The target is a nucleotidyltransferase domain-containing protein from a Planctomycetota bacterium.

Target sequence: MQNISSVNELLNELKERLAATYGDRLDAVVLFGSEVRGDARADSDIDLLVVLRGPMDDYGIELERSLAAVYPVALRVERRVSVKLLGRRDYEQGDSPLVREVRRTGVAA

Starting binder: MLEEAFEEVIEEFADEAREAGMSEKMVEAIEKEAKNAWRWLRYESEKNPDKSEEEIIESFRDELSDILELFKIWVRRKRQQ

The two are predicted to dock like this:
Amino acid sequence: MQNISSVNELLNELKERLAATYGDRLDAVVLFGSEVRGDARADSDIDLLVVLRGPMDDYGIELERSLAAVYPVALRVERRVSVKLLGRRDYEQGDSPLVREVRRTGVAA
Amino acid sequence: MLEEAFEEVIEEFADEAREAGMSEKMVEAIEKEAKNAWRWLRYESEKNPDKSEEEIIESFRDELSDILELFKIWVRRKRQQ
Repeated sequence: MQNISSVNELLNELKERLAATYGDRLDAVVLFGSEVRGDARADSDIDLLVVLRGPMDDYGIELERSLAAVYPVALRVERRVSVKLLGRRDYEQGDSPLVREVRRTGVAA
Repeated sequence: MLEEAFEEVIEEFADEAREAGMSEKMVEAIEKEAKNAWRWLRYESEKNPDKSEEEIIESFRDELSDILELFKIWVRRKRQQ
């Protein structure tokens, strides 16, 4: 049986690193995918949607920043941390399949 | 070969990304992350032998499709500014 407390501790650590990177721009860190569906294995990816306030001037630069922030945790726990980025307005109002799924089933840190 | 299929998926992604307006620098950055993701997927495959090569490739294709979907949302937002 998965211990939900240890997943929450990991998620909190990931959020702390992302908050150090983005400061006030960080709106939310949302866990989705297999961890929230309940079919994750111990070595399944950890899927995060990182929601930012304000405009993103360069999507690629922001993605690289997020990946750098989470990489040390991924190495320590030997699980890939997958990051996807989205602006707050698009997260709240978007109608694409991925965004709707994460809003419906994701767990905010 | 699994490695050849992986490279084909990256090339398909790069073509679609360029058509959507992704810069060469961004395509290169995502290709680097895709190769890193590939190494993790191979590691997972070795630990979970009931996953087929086809499942691994489709999971990887889905990942790149999600990235492209979010990039297109960002491009649309940029155009509105």

Every structure and every effect on binding described here comes from a computer model's assessment, not from measurement.

What happens in round 1, when the binder receives A29R in helix 2 and W74M in helix 3?

Prediction: The modelled interaction gets weaker. Binder Trp74 rests against target Met56 and Tyr59 and hydrogen-bonds to the Met56 backbone, while binder Ala29 only grazes target Glu64. The variant cannot be placed reliably. Methionine lacks both the ring and the hydrogen-bond donor, though either swap could be responsible.

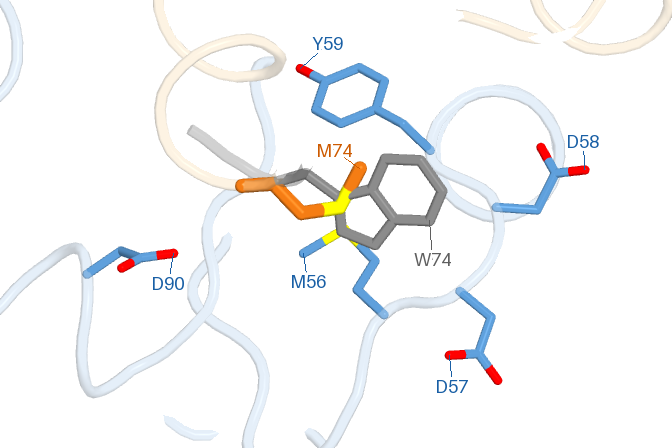
W74M near target Met56 and Tyr59, with the old side chain gray, the new one orange and target residues blue. Dashes in these pictures mark polar contacts in a single prediction; the discussion ignores those that don't recur across predictions.

The starting binder remains the parent sequence, the best so far and the basis for the next swaps. How does it respond to E33Y and L70K?

Prediction: Binding is predicted to diminish sharply, with no dependable bound arrangement. In the parent sequence, Glu33 touches target Leu67, and Leu70 nestles against target Lys84, Leu86 and Leu98. A lysine at 70 would probably bury charge among leucines, beside another positive charge.

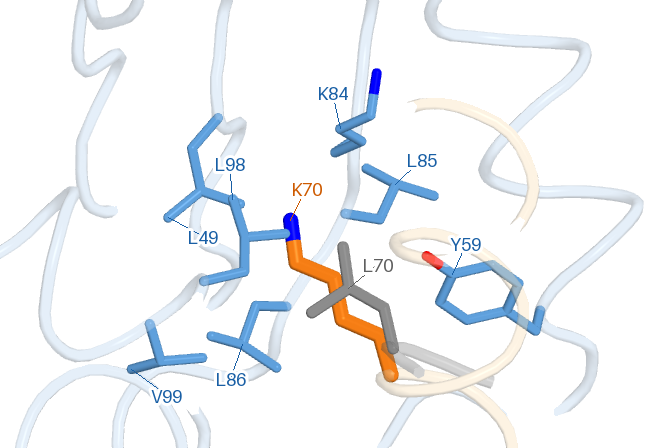
L70K overlaid on the parent pose, near target Lys84, Leu86 and Leu98.

What do W40E in helix 2 and E63R in helix 3 do?

Prediction: The modelled interaction gets much weaker, and its geometry becomes uncertain. Binder Trp40 lies along target Glu78, Arg79 and Arg80, while binder Glu63 forms salt bridges with target Arg80 and Lys84. Removing the broad ring and reversing the charge could both be costly.

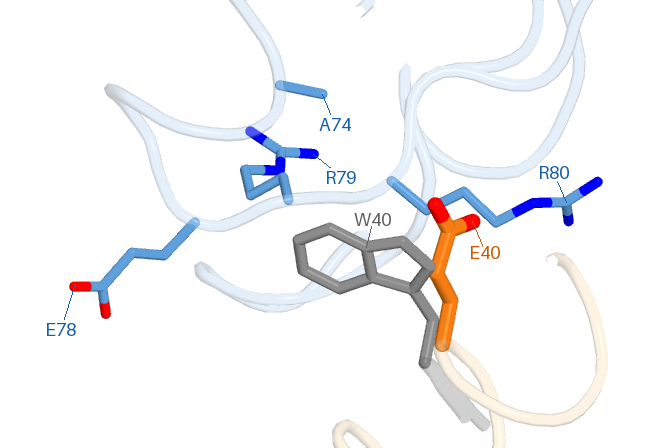
W40E overlaid on the parent pose, near target Glu78, Arg79 and Arg80.

Round 4 pairs N48I, in a loop, with I73R in helix 3. What follows?

Prediction: These swaps are expected to diminish binding greatly, leaving no trustworthy placement. Isoleucine cannot replace the polar side chain of binder Asn48, which hydrogen-bonds to target Asp43. Arginine brings charge where binder Ile73 meets target Leu86 and Asp90, perhaps spoiling that packing.

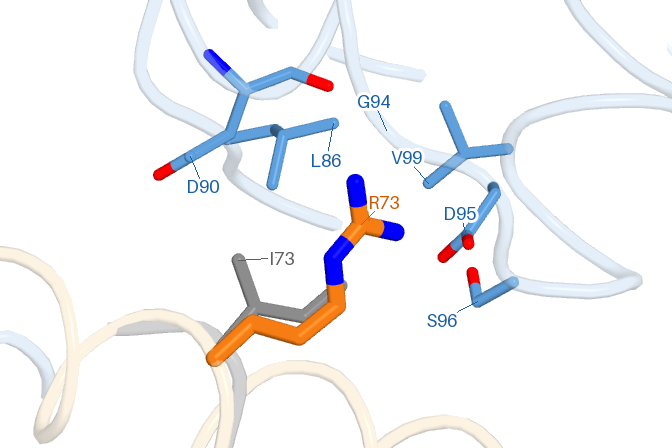
I73R overlaid on the parent pose, near target Leu86 and Asp90.

How do A29V and E33Q, both in helix 2, fare?

Prediction: The modelled interaction gets stronger, and this variant becomes the parent sequence. Binder Val29 presses against target Glu64, which alanine scarcely reached, and binder Gln33 keeps the contact with target Leu67. A fuller fit and less negative charge near Glu64 may both help.

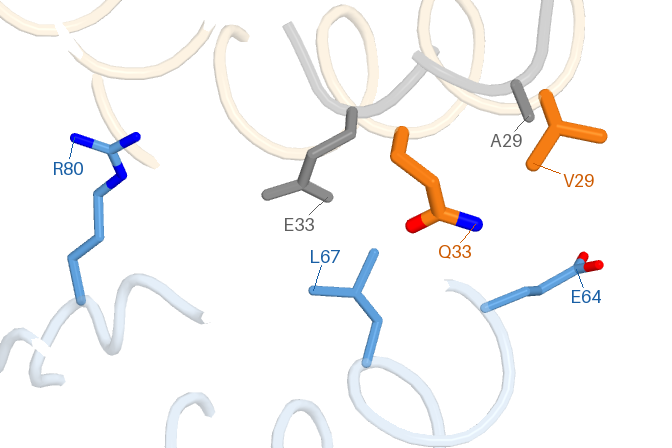
A29V and E33Q with target Glu64, Leu67 and Arg80.

With Val29 and Gln33 carried forward, what comes of W40N and D66W?

Prediction: Expected binding diminishes steeply, and no clear complex emerges. Asparagine is probably too small to cover target Leu75 and Glu78 as binder Trp40 does. In helix 3, binder Asp66 also gives up its salt bridge to target Lys84 for a bulky neutral ring.

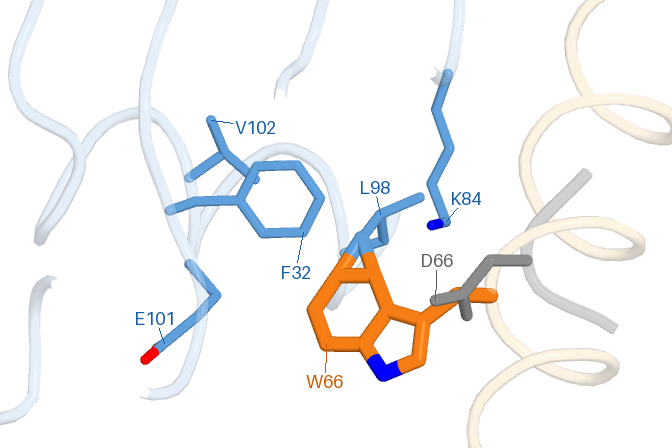
D66W near target Phe32, Lys84 and Leu98.

Round 7 shortens helix 3 side chains with E63S and I67V. What is the effect?

Prediction: Modelled binding stays about the same, so neither swap is kept. Binder Ser63 trades the salt bridge to target Arg80 for a hydrogen bond to target Lys84. Binder Val67 also touches Lys84, whereas isoleucine only brushed target Tyr59 and Leu63. The new contacts may offset the lost charge pair.

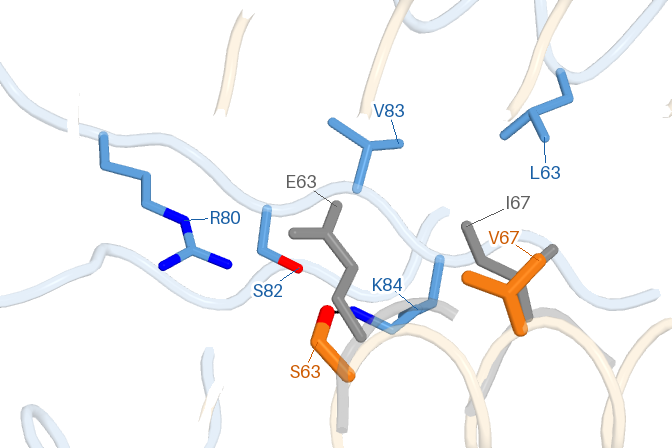
E63S and I67V with target Leu63, Arg80 and Lys84.

What about L70R and R77Q, farther along that helix?

Prediction: A far weaker modelled interaction results, without a credible docking position. Binder Leu70 again gives way to a positive charge, likely a poor match for target Lys84, Leu86 and Leu98. Glutamine also cannot maintain binder Arg77's salt bridge to target Asp90.

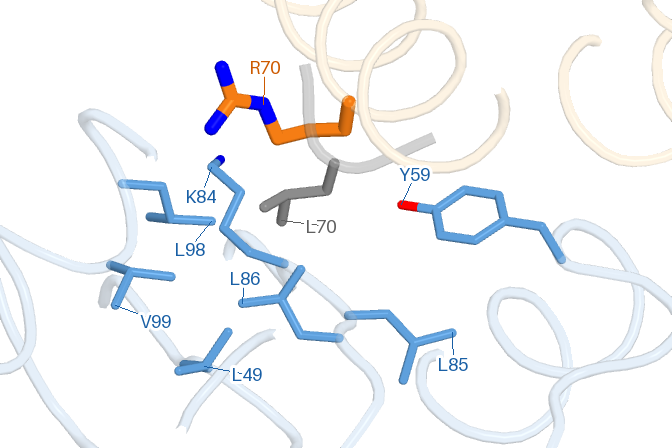
L70R near target Lys84, Leu86 and Leu98.

How does the parent sequence take K51T and E63L?

Prediction: The pair is predicted to diminish binding severely, and the binder's position is unresolved. Its loop residue Lys51 has no lasting target contact, so suspicion falls on replacing Glu63, the partner of target Arg80. Unlike serine, leucine offers this polar patch no hydrogen bond in exchange.

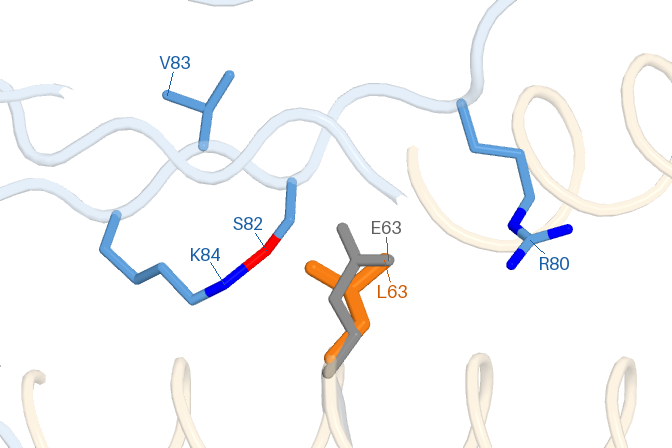
E63L near target Arg80, Ser82 and Lys84.

What do Y43K and E63D bring in round 10?

Prediction: They are predicted to boost binding, and both enter the parent sequence. In helix 2, binder Lys43 forms a salt bridge with target Glu78, where tyrosine had no consistent partner. Binder Asp63 retains the bridge to target Arg80, adds one to Lys84 and hydrogen-bonds to Ser82. Better charge pairing at either site could explain the gain.

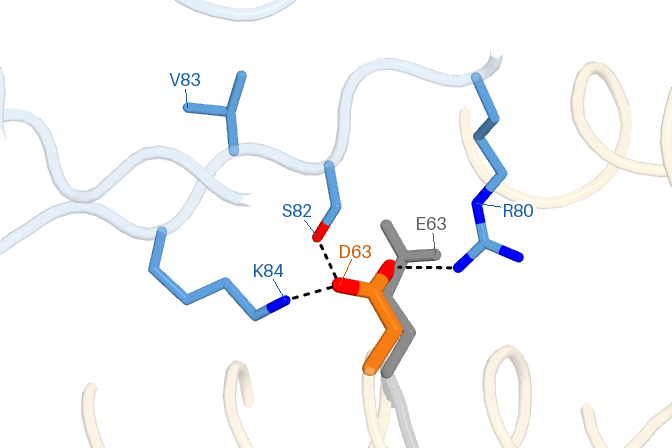
E63D with target Arg80, Ser82 and Lys84.

Building on that variant, what happens with V29L and I30A in helix 2?

Prediction: The modelled interaction gets much weaker. Binder Leu29 reaches target Gly60 as well as Glu64, but binder Ala30 loses isoleucine's contact with target Leu63. The smaller side chain might also support the binder's fold less well.

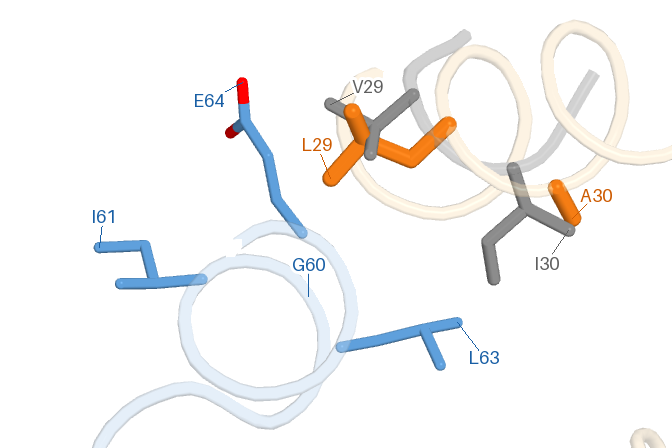
V29L and I30A with target Gly60, Leu63 and Glu64.

What is the result of introducing charges through V29K and W40E?

Prediction: Computed binding diminishes. Binder Lys29 gains a salt bridge to target Glu64, but binder Glu40 abandons tryptophan's contacts with target Tyr71, Ala74, Leu75, Arg79 and Arg80. Other helix 2 contacts disappear too, suggesting that the new charge pair cannot replace broad packing.

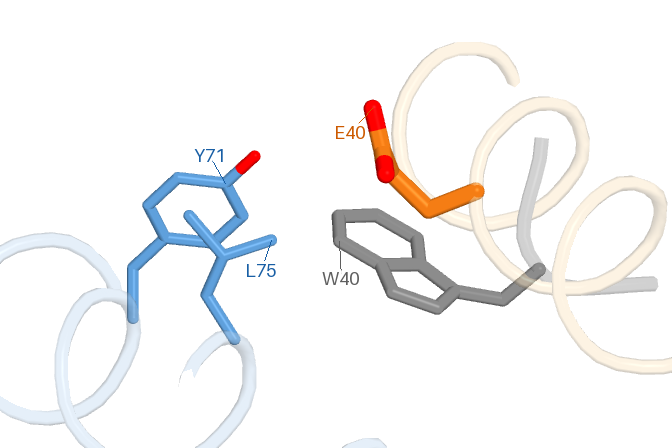
W40E near target Tyr71 and Leu75, with the old binder overlaid on the new pose.

Round 13 installs tyrosines with N36Y and L70Y. How do they fare?

Prediction: Binding is expected to diminish greatly, and the model finds no convincing fit. Binder Asn36, in helix 2, had touched target Tyr71. At binder position 70, tyrosine may be too bulky or polar for leucine's niche beside target Leu86 and Leu98.

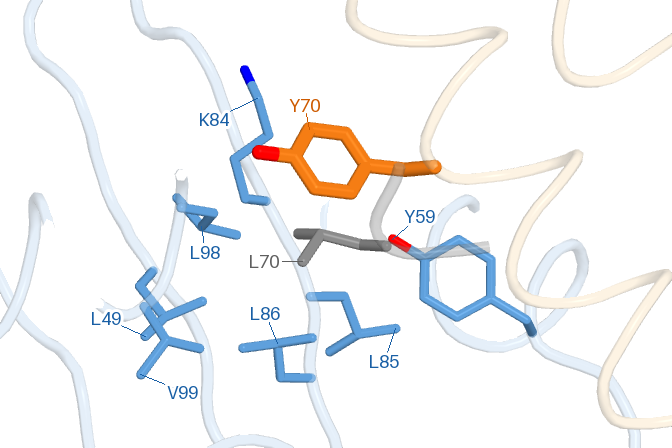
L70Y near target Lys84, Leu86 and Leu98.

What if the aromatic rings change, through W40Y and W74F?

Prediction: The modelled interaction gets weaker. Binder Tyr40 touches target Glu78, Arg79 and Arg80 but misses Tyr71, Ala74 and Leu75. Binder Phe74 preserves tryptophan's packing without its hydrogen bond to the target Met56 backbone. Either loss could matter.

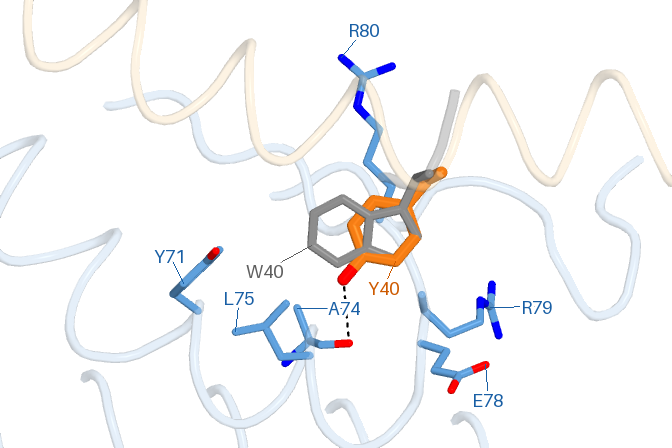
W40Y with target Tyr71, Ala74, Leu75, Glu78, Arg79 and Arg80.

And if W74F comes with its helix 3 neighbor F71L instead?

Prediction: This combination is predicted to boost binding and becomes the parent sequence. Binder Leu71 still touches target Tyr59, and binder Phe74 spreads over target Met56 through Tyr59, so the backbone hydrogen bond appears dispensable. Helix 2 contacts also shift: binder Lys32 pairs with target Glu64, while binder Met26, Val29 and Ile30 lose their packing. Smaller side chains may let the binder settle differently.

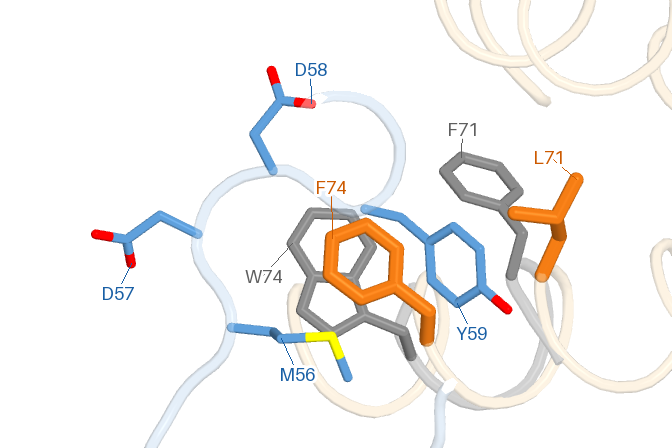
F71L and W74F with target Met56, Asp57, Asp58 and Tyr59.

On this new parent sequence, what do K25F and N48Y do?

Prediction: The modelled interaction becomes far weaker. In helix 2, binder Phe25 merely skims target Asp58 and Ile61, where lysine had no regular contact. Binder Tyr48 leans on target Asp43 but loses asparagine's hydrogen bond. That loss, or an exposed hydrophobic ring, may outweigh packing gained elsewhere.

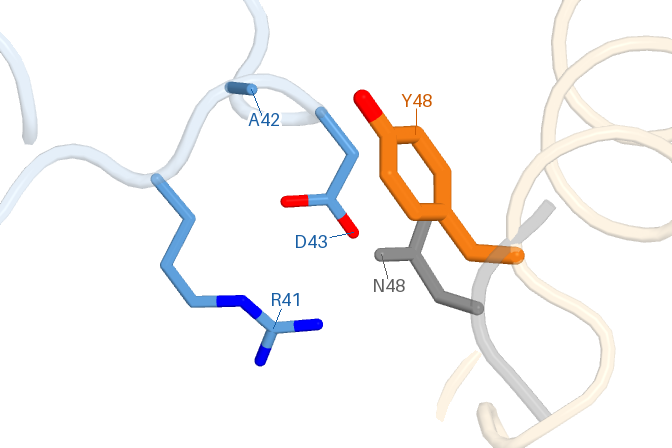
N48Y near target Arg41, Ala42 and Asp43.

What happens when K25F is paired with A14L in helix 1?

Prediction: Expected binding again diminishes sharply. Binder position 14 has no stable target contact before or after, and binder Phe25 hardly reaches target Asp58. The contacts do not explain so large a drop.

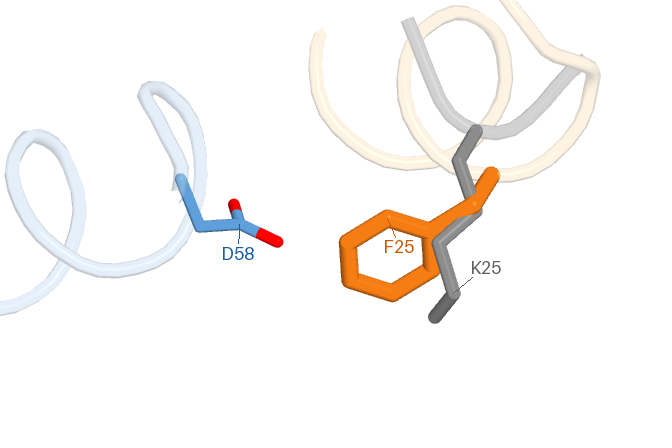
K25F near target Asp58.

The best design overall comes from round 15. It carries A29V, E33Q, Y43K, E63D, F71L and W74F, and its modelled interaction is far stronger than the starting binder's.

Final binder: MLEEAFEEVIEEFADEAREAGMSEKMVEVIEKQAKNAWRWLRKESEKNPDKSEEEIIESFRDDLSDILELLKIFVRRKRQQ

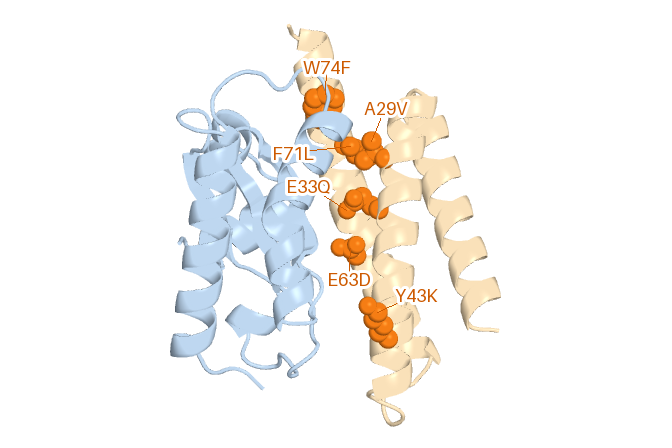
The final complex, with the target pale blue, the binder pale orange and side chains that differ from the start as orange spheres.

What does this target want from a binder? Because swaps come in pairs, the preferences at single positions are inferences. The predictions favor a broad tryptophan at binder position 40, against target Glu78 through Arg80, and leucine at 70, against target Lys84 and Leu98. Binder position 63 suits a polar residue, preferably aspartate, facing target Arg80, Ser82 and Lys84. Binder Leu71 and Phe74 together provide hydrophobic cover around target Tyr59.

Around this core, the favored design has polar partners: binder Lys32, Lys47, Asn48 and Arg77 meet target Glu64, Glu78, Asp43 and Asp90, respectively. The predictions argue against shrinking binder Trp40, placing positive charge or tyrosine at 70, using arginine or leucine at 63, and putting large, mostly hydrophobic side chains at 25 or 48.